# Side-chain substitutions in a minibinder against a LEA-2 domain protein

A lone phenylalanine stood among the mostly small or polar residues of the site studied here, a surface formed largely by strands and loops. The target was a late embryogenesis abundant protein LEA-2 subgroup domain-containing protein from Cytophagales, and the binder was a 67-residue minibinder. All structures and effects were obtained by computation, and none by experiment.

Target sequence: MLKWIAGGAAAFFAGRYLLRLQKASQTIVTRTSLKVNRVGLSGIELKASIRLQNPNPVALAIQFPFLNLTHKDVSIGSSTVKNETIQLSENSEKTFDMAIQSAGWLTLIQVLGADIVQKIRSGQKVSLDLLATTSTQINGIPYEQQELIKLTI

Starting binder: DLPPNERARVRILERFARRDYRHPANRAFVRSKLRRSVASLIESSGGDRRMARRVYRSLLRAARRAL

Predicted complex (target, then binder):
């Protein structure tokens, strides 16, 4: 990783362009909602709906995001990495869905506790506080955002 | 080596692995996710299984180093 920017401030226009791209990538707003699709034999299947908002006057190329769900810093499920790029026009938004397969039941017991898992599997209502970490690149610039989400099962 | 888009996705997987592999309860899940994600990514880019295994082992090595 570069520890310094060599010569990057040499031209006014080059520097201004780079700052505009960096600002645009940092102003993308994500909103994530989670829904349980199925409680199955191998774990929990979730659907995430992700809303990407580009409030900037420039179009952005956004790599299809990777979403990871953690409970107390331990992953309980994540999306699949896709080799796609989403084109998001200036001053626009796009919503898309992604499937999330949870960890298996043995792992979920270790992470959430047996009582919570038993309630989930017996159909009792359970509320979980999850941290959703969305990771992507926007115009080649790394982007990561975290959201606290309450999931009711 | 991998095209730029695929390298960027591998870096995302590396960050995920380094964060989550450190928790023992999570290790089987992380290994499974890495294996499936890398296989899918390399297949979609025209790579073979040898490349997928190389990338997977590199990611797992990186995760183990973060312990």
């Amino acid at each position: 990783m570069l520890k310094w920017i060599a010569g990057g401030a040499a031209a006014f226009f080059a520097g201004r362009y780079l700052l505009r791209l960096q600002k645009a990538s940092q102003t993308i707003v994500t909103r994530t909602s989670l829904k349980v699709n199925r409680v199955g034999l191998s774990g929990i299947e979730l659907k995430a709906s992700i809303r990407l908002q580009n409030p900037n006057p420039v179009a952005l190329a956004i790599q299809f995001p990777f979403l990871n769900l953690t409970h107390k810093d331990v992953s309980i499920g994540s999306s699949t990495v896709k080799n796609e790029t989403i084109q998001l026009s200036e001053n626009s938004e796009k919503t898309f869905d992604m499937a999330i397969q949870s960890a298996g039941w043995l792992t979920l017991i270790q992470v959430l506790g047996a009582d919570i898992v038993q309630k989930i599997r017996s159909g009792q209502k359970v509320s979980l506080d999850l941290l959703a970490t969305t990771s992507t690149q926007i115009n080649g610039i790394p982007y990561e955002q975290q959201e606290l989400i309450k999931l009711t099962i | 080596d991998l095209p730029p888009n695929e390298r960027a996705r591998v870096r995302i997987l590396e960050r995920f692995a380094r964060r989550d592999y450190r928790h023992p309860a999570n290790r089987a899940f992380v290994r499974s996710k890495l294996r499936r994600s890398v296989a899918s990514l390399i297949e979609s880019s025209g790579g073979d299984r040898r490349m997928a295994r190389r990338v997977y082992r590199s990611l797992l090595r990186a995760a183990r180093r973060a312990l």

The binder faced the target with two helices and the loop between them. Each design was built on, and compared with, the best so far, termed the incumbent. Below, residues numbered up to 44 are the binder's, and those from 63 upward are the target's.

(1) For N26A, the predicted call was far worse binding. Asn26, in the second helix, had rested against the target's Val74 and Ser75, and with alanine there no reliable complex was obtained. A methyl group was probably too little to replace the amide side chain.

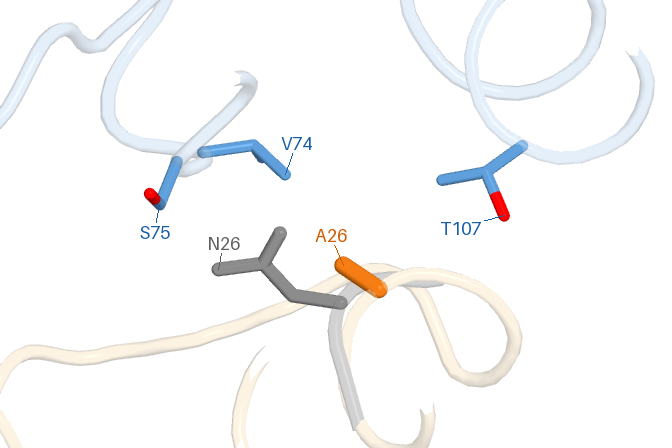
N26A near Val74, Ser75 and Thr107, with the old side chain gray, the new one orange and target residues blue. In every panel, a dashed line is a polar contact in that particular model; the text goes by what most predictions agree on, which may be fewer bonds.

(2) Modeling suggested that, upon R11H and F29L, the binder lost much of its affinity. Arg11, in the first helix, had only grazed Gln137, whereas Phe29, in the second, had covered Ser75, Gly77 and Ala103. The variant could not be placed with confidence. Loss of the ring seemed the likelier cause, although it was not isolated.

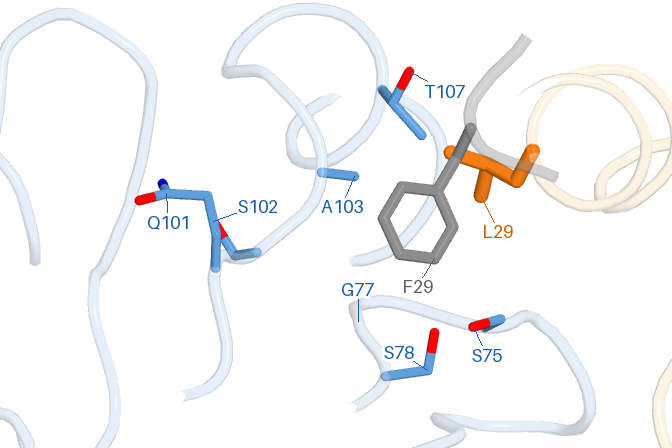
F29L near the target's Ser75, Gly77 and Ala103.

(3) N5Q with N26H was predicted to weaken binding greatly. Asn5, early in the first helix, had hydrogen-bonded to Gln63, and no dependable binding mode emerged after the change. Histidine may have fitted the Asn26 site as poorly as alanine, but the longer amide at position 5 could also have contributed.

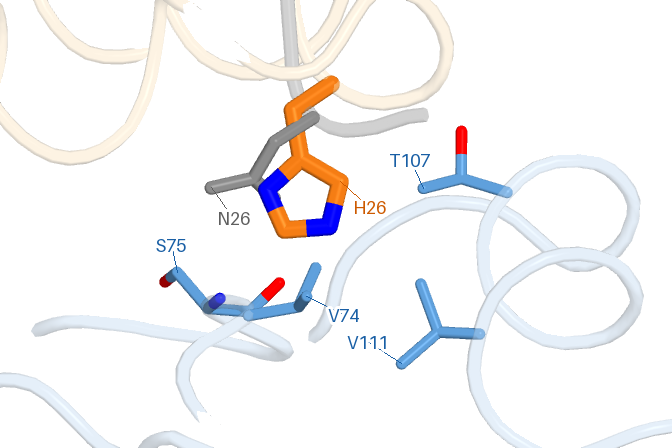
N26H near the target's Val74, Ser75 and Thr107.

(4) Predicted binding after A25S and F29L was sharply reduced. Ala25, near the start of the second helix, had lain against Gln110, and the variant's position on the target was again uncertain. The recurrence of F29L cast suspicion on leucine, which lacks the broad, flat face of phenylalanine.

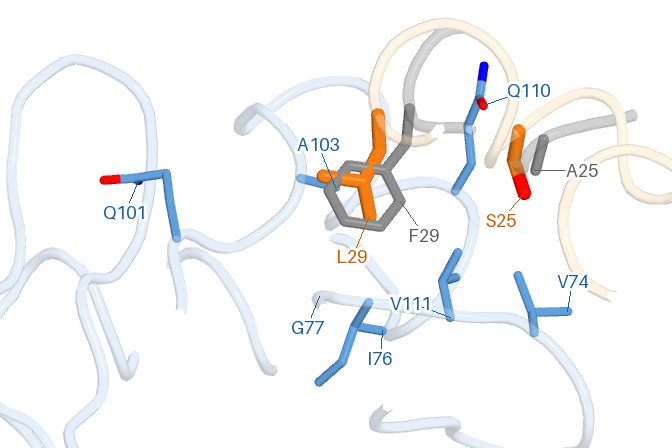
F29L and A25S near the target's Gly77, Ala103 and Gln110.

(5) A8R with L13F, set against the incumbent, left a large predicted advantage to the incumbent. In the first helix, Ala8 had touched Gln137 and Leu13 had touched Val81. Both replacements were bulkier and may have crowded the interface, but without a credible complex neither could be singled out.

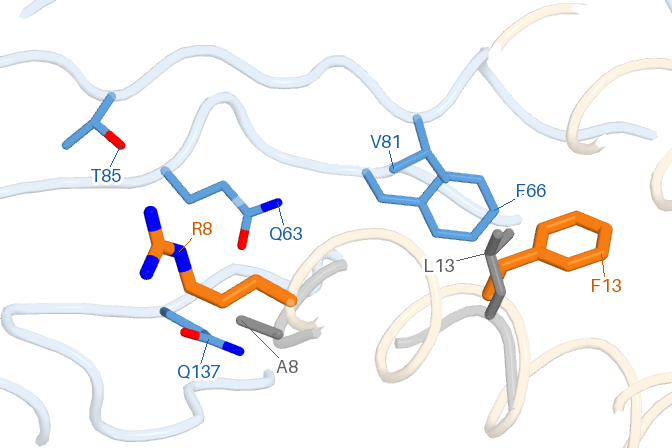
A8R and L13F near the target's Phe66, Val81 and Gln137.

(6) By the model's reckoning, the E6R and R9Q variant was a far stronger binder than the incumbent, and it took over. Both positions lay in the first helix. Glu6 had hydrogen-bonded to Asn83, which Arg6 only brushed. Gln9 kept arginine's contact with Val81 and its bond to the Lys82 backbone, while trading a backbone bond at Glu84 for one at Phe64. Leu13 also reached Phe66. A shorter, neutral amide may have suited these backbone groups, though the credit could not be divided.

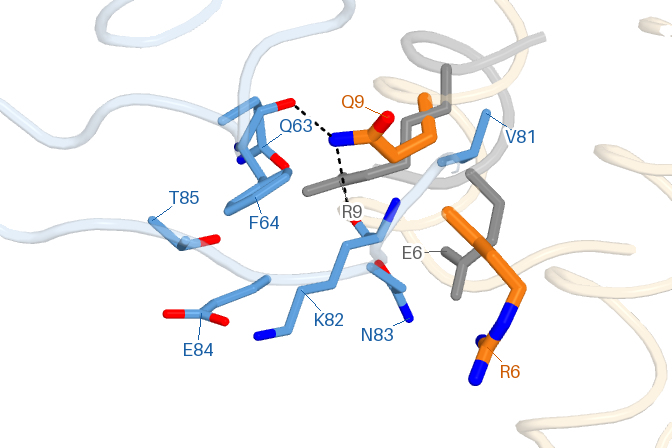
R9Q and E6R near the target's Phe64, Val81, Lys82 and Asn83.

(7) For D20S, the predicted call was better binding, and the substitution was carried forward. Asp20, late in the first helix, had hydrogen-bonded to Asn68 and Ser75, which serine scarcely reached. However, the binder's His23 regained a bond to the Asp73 backbone that design 6 had lost. Removing a negative charge near the target's Asp73 may have outweighed the forfeited bonds.

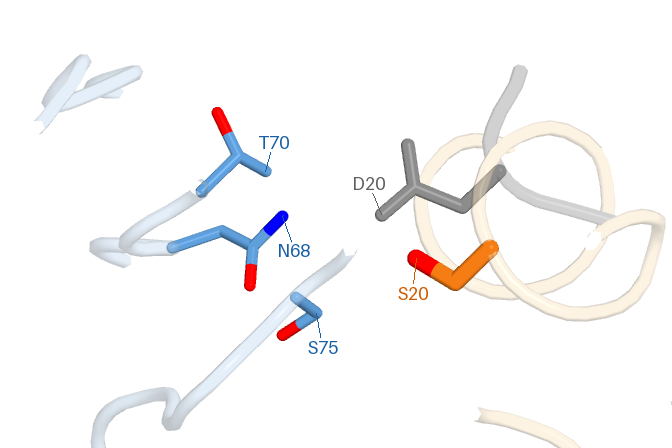
D20S near the target's Asn68, Thr70 and Ser75.

(8) Modeling suggested that, upon N5P, the binder retained about the same affinity, so the incumbent stood. Asn5 had by then been bonding to Asn83, whereas proline only skimmed Gln63, Asn83 and Thr85. That bond appeared dispensable, and proline is often tolerated in a helix's first turn.

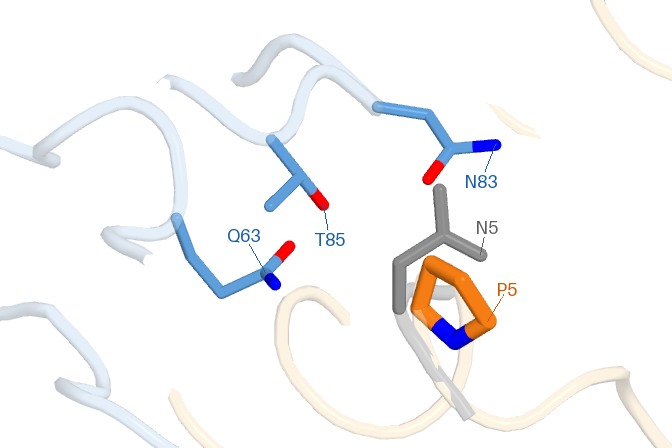
N5P near the target's Gln63, Asn83 and Thr85.

(9) F16M with F29Q was predicted to weaken binding severely. Phe16, in the first helix, had leaned on the target's Phe66 and Asn68, while Phe29 had covered the small residues around Gly77. No trustworthy complex resulted. Flexible chains probably substituted poorly for rigid rings, although either loss might have sufficed.

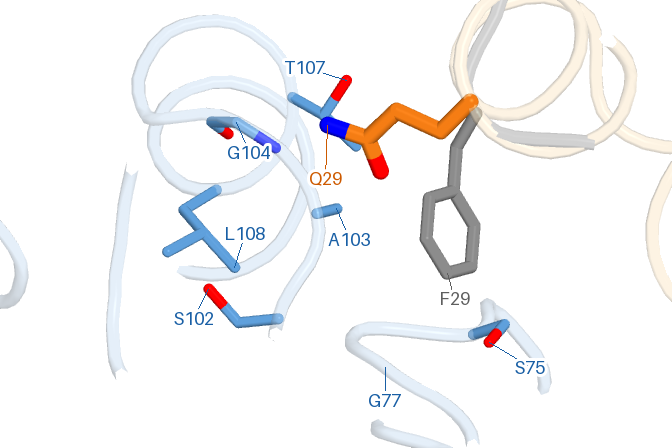
F29Q near the target's Ser75, Gly77 and Ala103, with the variant laid onto the earlier design's pose.

(10) Predicted binding after R6E and K33Q was improved, and this design became the incumbent. The restored Glu6 again hydrogen-bonded to Asn83, and Gln9 now bonded to Asn83 too. In the second helix, Gln33 preserved lysine's bonds to Ser78 and to the backbone of Ser78 and Ser79, but no longer touched Phe66. Either the recovered bonding or the reduced positive charge could have been responsible.

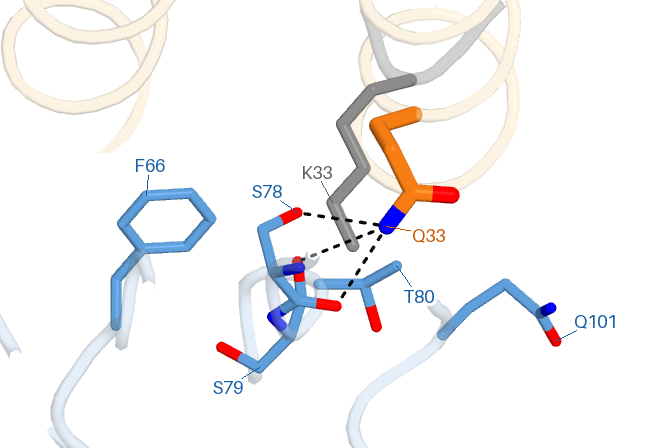
K33Q near the target's Phe66, Ser78 and Ser79.

(11) Q9R with S37F, set against the incumbent, gave the predicted advantage to the incumbent. Arg9 exchanged glutamine's bonds with Gln63 and Asn83 for one to the Val81 backbone. Ser37, in the second helix, had touched Thr80 and bonded to that same Val81 backbone, whereas Phe37 found no lasting partner. Either change could have been costly.

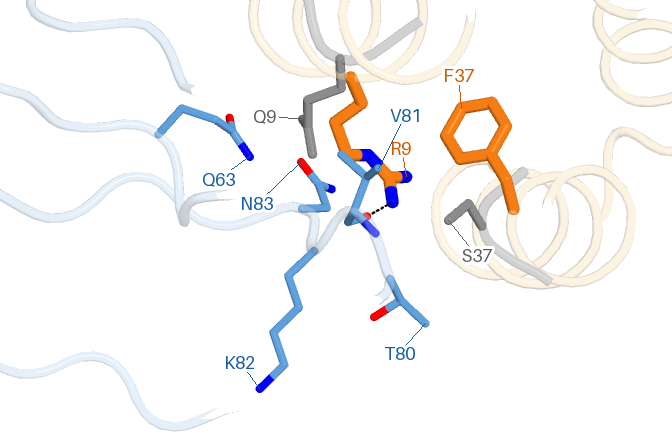
Q9R and S37F near the target's Gln63, Thr80, Val81 and Asn83.

(12) By the model's reckoning, the S20Q and R36T variant was about as good a binder as the incumbent, which was kept. Gln20 reached farther than serine, bonding to the backbone of Asp73 and Ser75. Thr36, in the second helix, touched Thr80 as arginine had. The tie was consistent with neutrality mattering more than length at position 20.

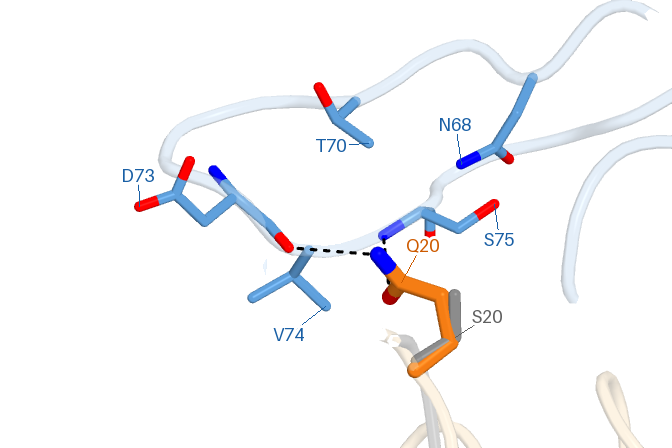
S20Q near the target's Asp73, Val74 and Ser75.

(13) For F29I with L41F, the predicted call was far worse binding. Phe29 had spanned Gly77, Ser78, Ser102 and Ala103; isoleucine kept only Ala103 and shifted toward Ser75 and Ile76. Farther along the second helix, Phe41 added Val81 to leucine's contact with Asn83. Because glycine leaves the backbone exposed, a flat ring plausibly lay there better than a branched chain, though L41F remained a possible contributor.

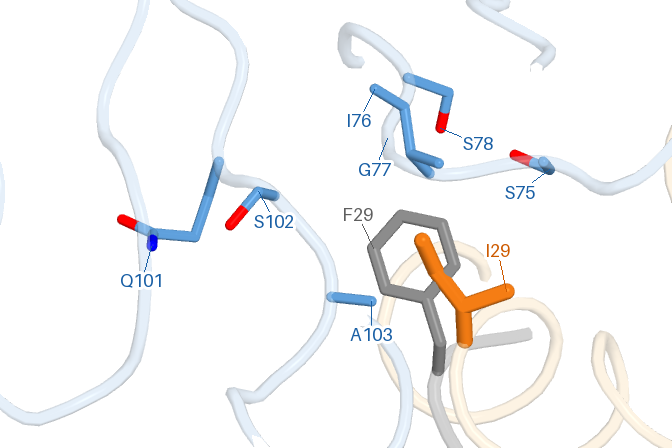
F29I near the target's Ser75, Ile76, Gly77 and Ala103.

(14) Modeling suggested that, upon R19Y, the binder kept roughly its affinity, and the incumbent remained. Arg19, in the first helix, had formed a salt bridge with Glu144. Tyrosine instead lay against Thr70 and Asp73 and bonded to the Asp73 backbone, while His23 gained a bond to Gln110. The new contacts apparently offset the lost charge pair.

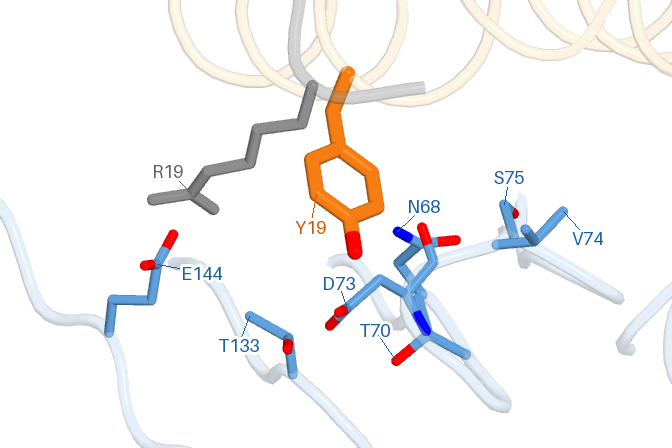
R19Y near the target's Thr70, Asp73 and Glu144.

(15) H23Y with L41Y was predicted to weaken binding. In the binder's loop, Tyr23 still touched Asp73 and Val74 but lacked histidine's bond to the Asp73 backbone. Tyr41 made no persistent contact where leucine had met Asn83, and the binder's Ser44 also lost its bond to Asn83. Both enlarged side chains may have fitted poorly.

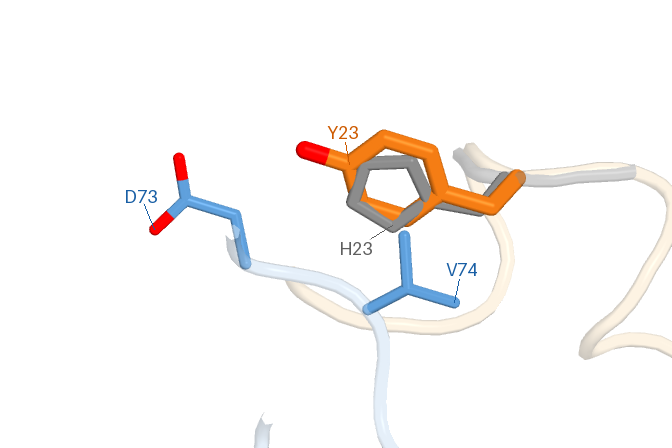
H23Y near the target's Asp73 and Val74.

(16) Predicted binding after S37F alone was reduced. The ring rested on Val81, but serine's backbone bond to that residue and its contact with Thr80 were gone. A small hydroxyl seemed better suited to this target loop. This substitution could therefore have accounted for design 11, leaving the effect of Q9R unresolved.

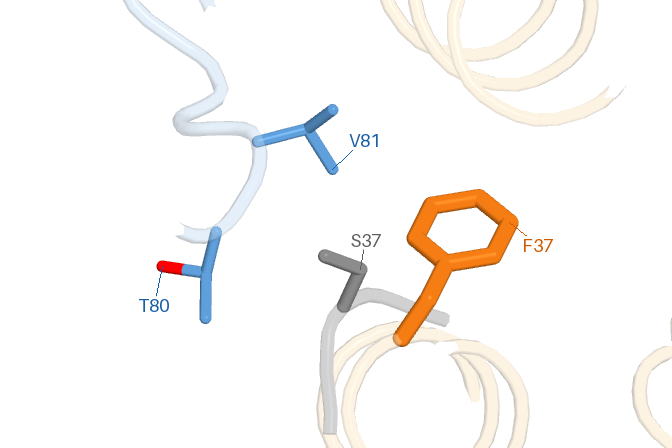
S37F near the target's Thr80 and Val81.

(17) N5S, set against the incumbent, left the predicted advantage with the incumbent. Asn5 had now been only marginally in touch with Thr85 and Gln137. Serine bonded to Asn83, while Glu6 and Gln9 lost contacts with it. Serine may have competed with them, but Gln9 also shifted in designs that tied, so the contacts gave no firm explanation.

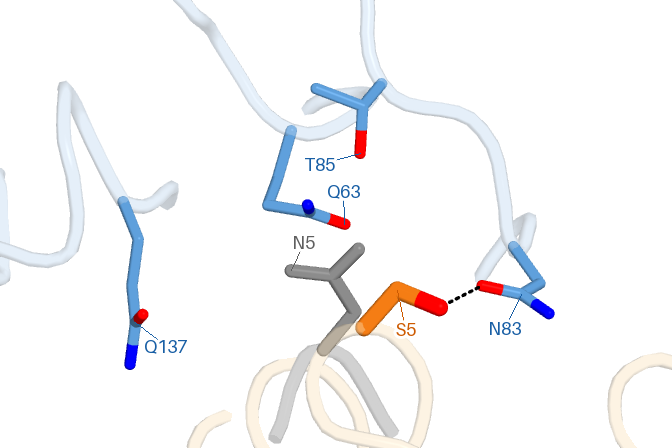
N5S near the target's Gln63, Asn83, Thr85 and Gln137.

(18) By the model's reckoning, the H23N variant was a far weaker binder than the incumbent. Asparagine kept the contact with Val74 but neither touched Asp73 nor bonded to its backbone. Histidine probably supplied both a ring for packing and a well-placed hydrogen-bonding group. The bond alone was unlikely to explain the drop, since design 6 had improved while losing it.

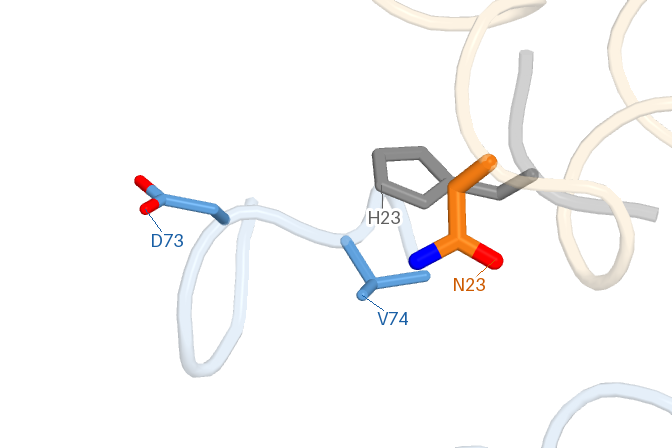
H23N near the target's Asp73 and Val74.

The best design overall was design 10, which differed from the start by R9Q, D20S and K33Q. Its interface was modelled with confidence, and its predicted binding was far better than that of the starting binder.

Final binder: DLPPNERAQVRILERFARRSYRHPANRAFVRSQLRRSVASLIESSGGDRRMARRVYRSLLRAARRAL

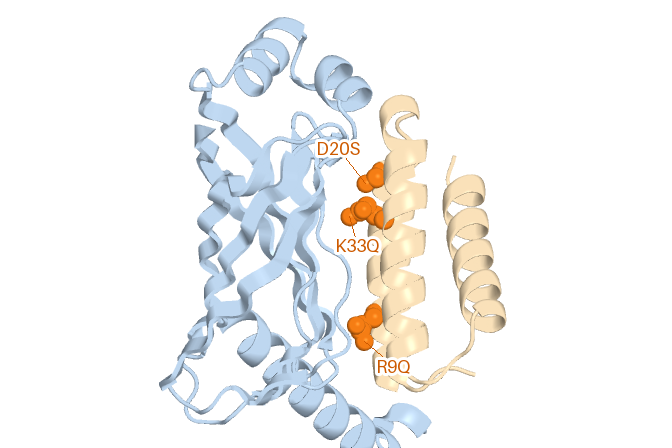
The final complex, with the target pale blue, the binder pale orange and the side chains that differ from the start shown as orange spheres.

For this target, the predictions favored a hydrophobic core bordered by mostly neutral hydrogen-bonding groups. The binder's Ile12 and Phe16 covered the target's Phe66, Leu13 met Val81, and Phe29 lay flat over Gly77 and Ala103. Every design lacking Phe29 fared far worse, although each carried a second substitution. Single substitutions supported keeping His23 against Asp73 and Val74, Asn26 beside Ser75, and a small hydroxyl at position 37 for the Val81 backbone.

Position 20 was best left uncharged. Glutamines at 9 and 33, bonding around Asn83 and Ser78 respectively, belonged to favored pairs of substitutions but were never tested alone. Glu6, Leu41 and Ser44 also engaged Asn83, and Arg15 and Arg19 paired with Glu144. Position 19 accepted tyrosine, and position 5 accepted proline but not serine. The predictions argued against shrinking residues 23 or 26, replacing the interface phenylalanines, or placing an aromatic ring at 37 and, less certainly, at 41.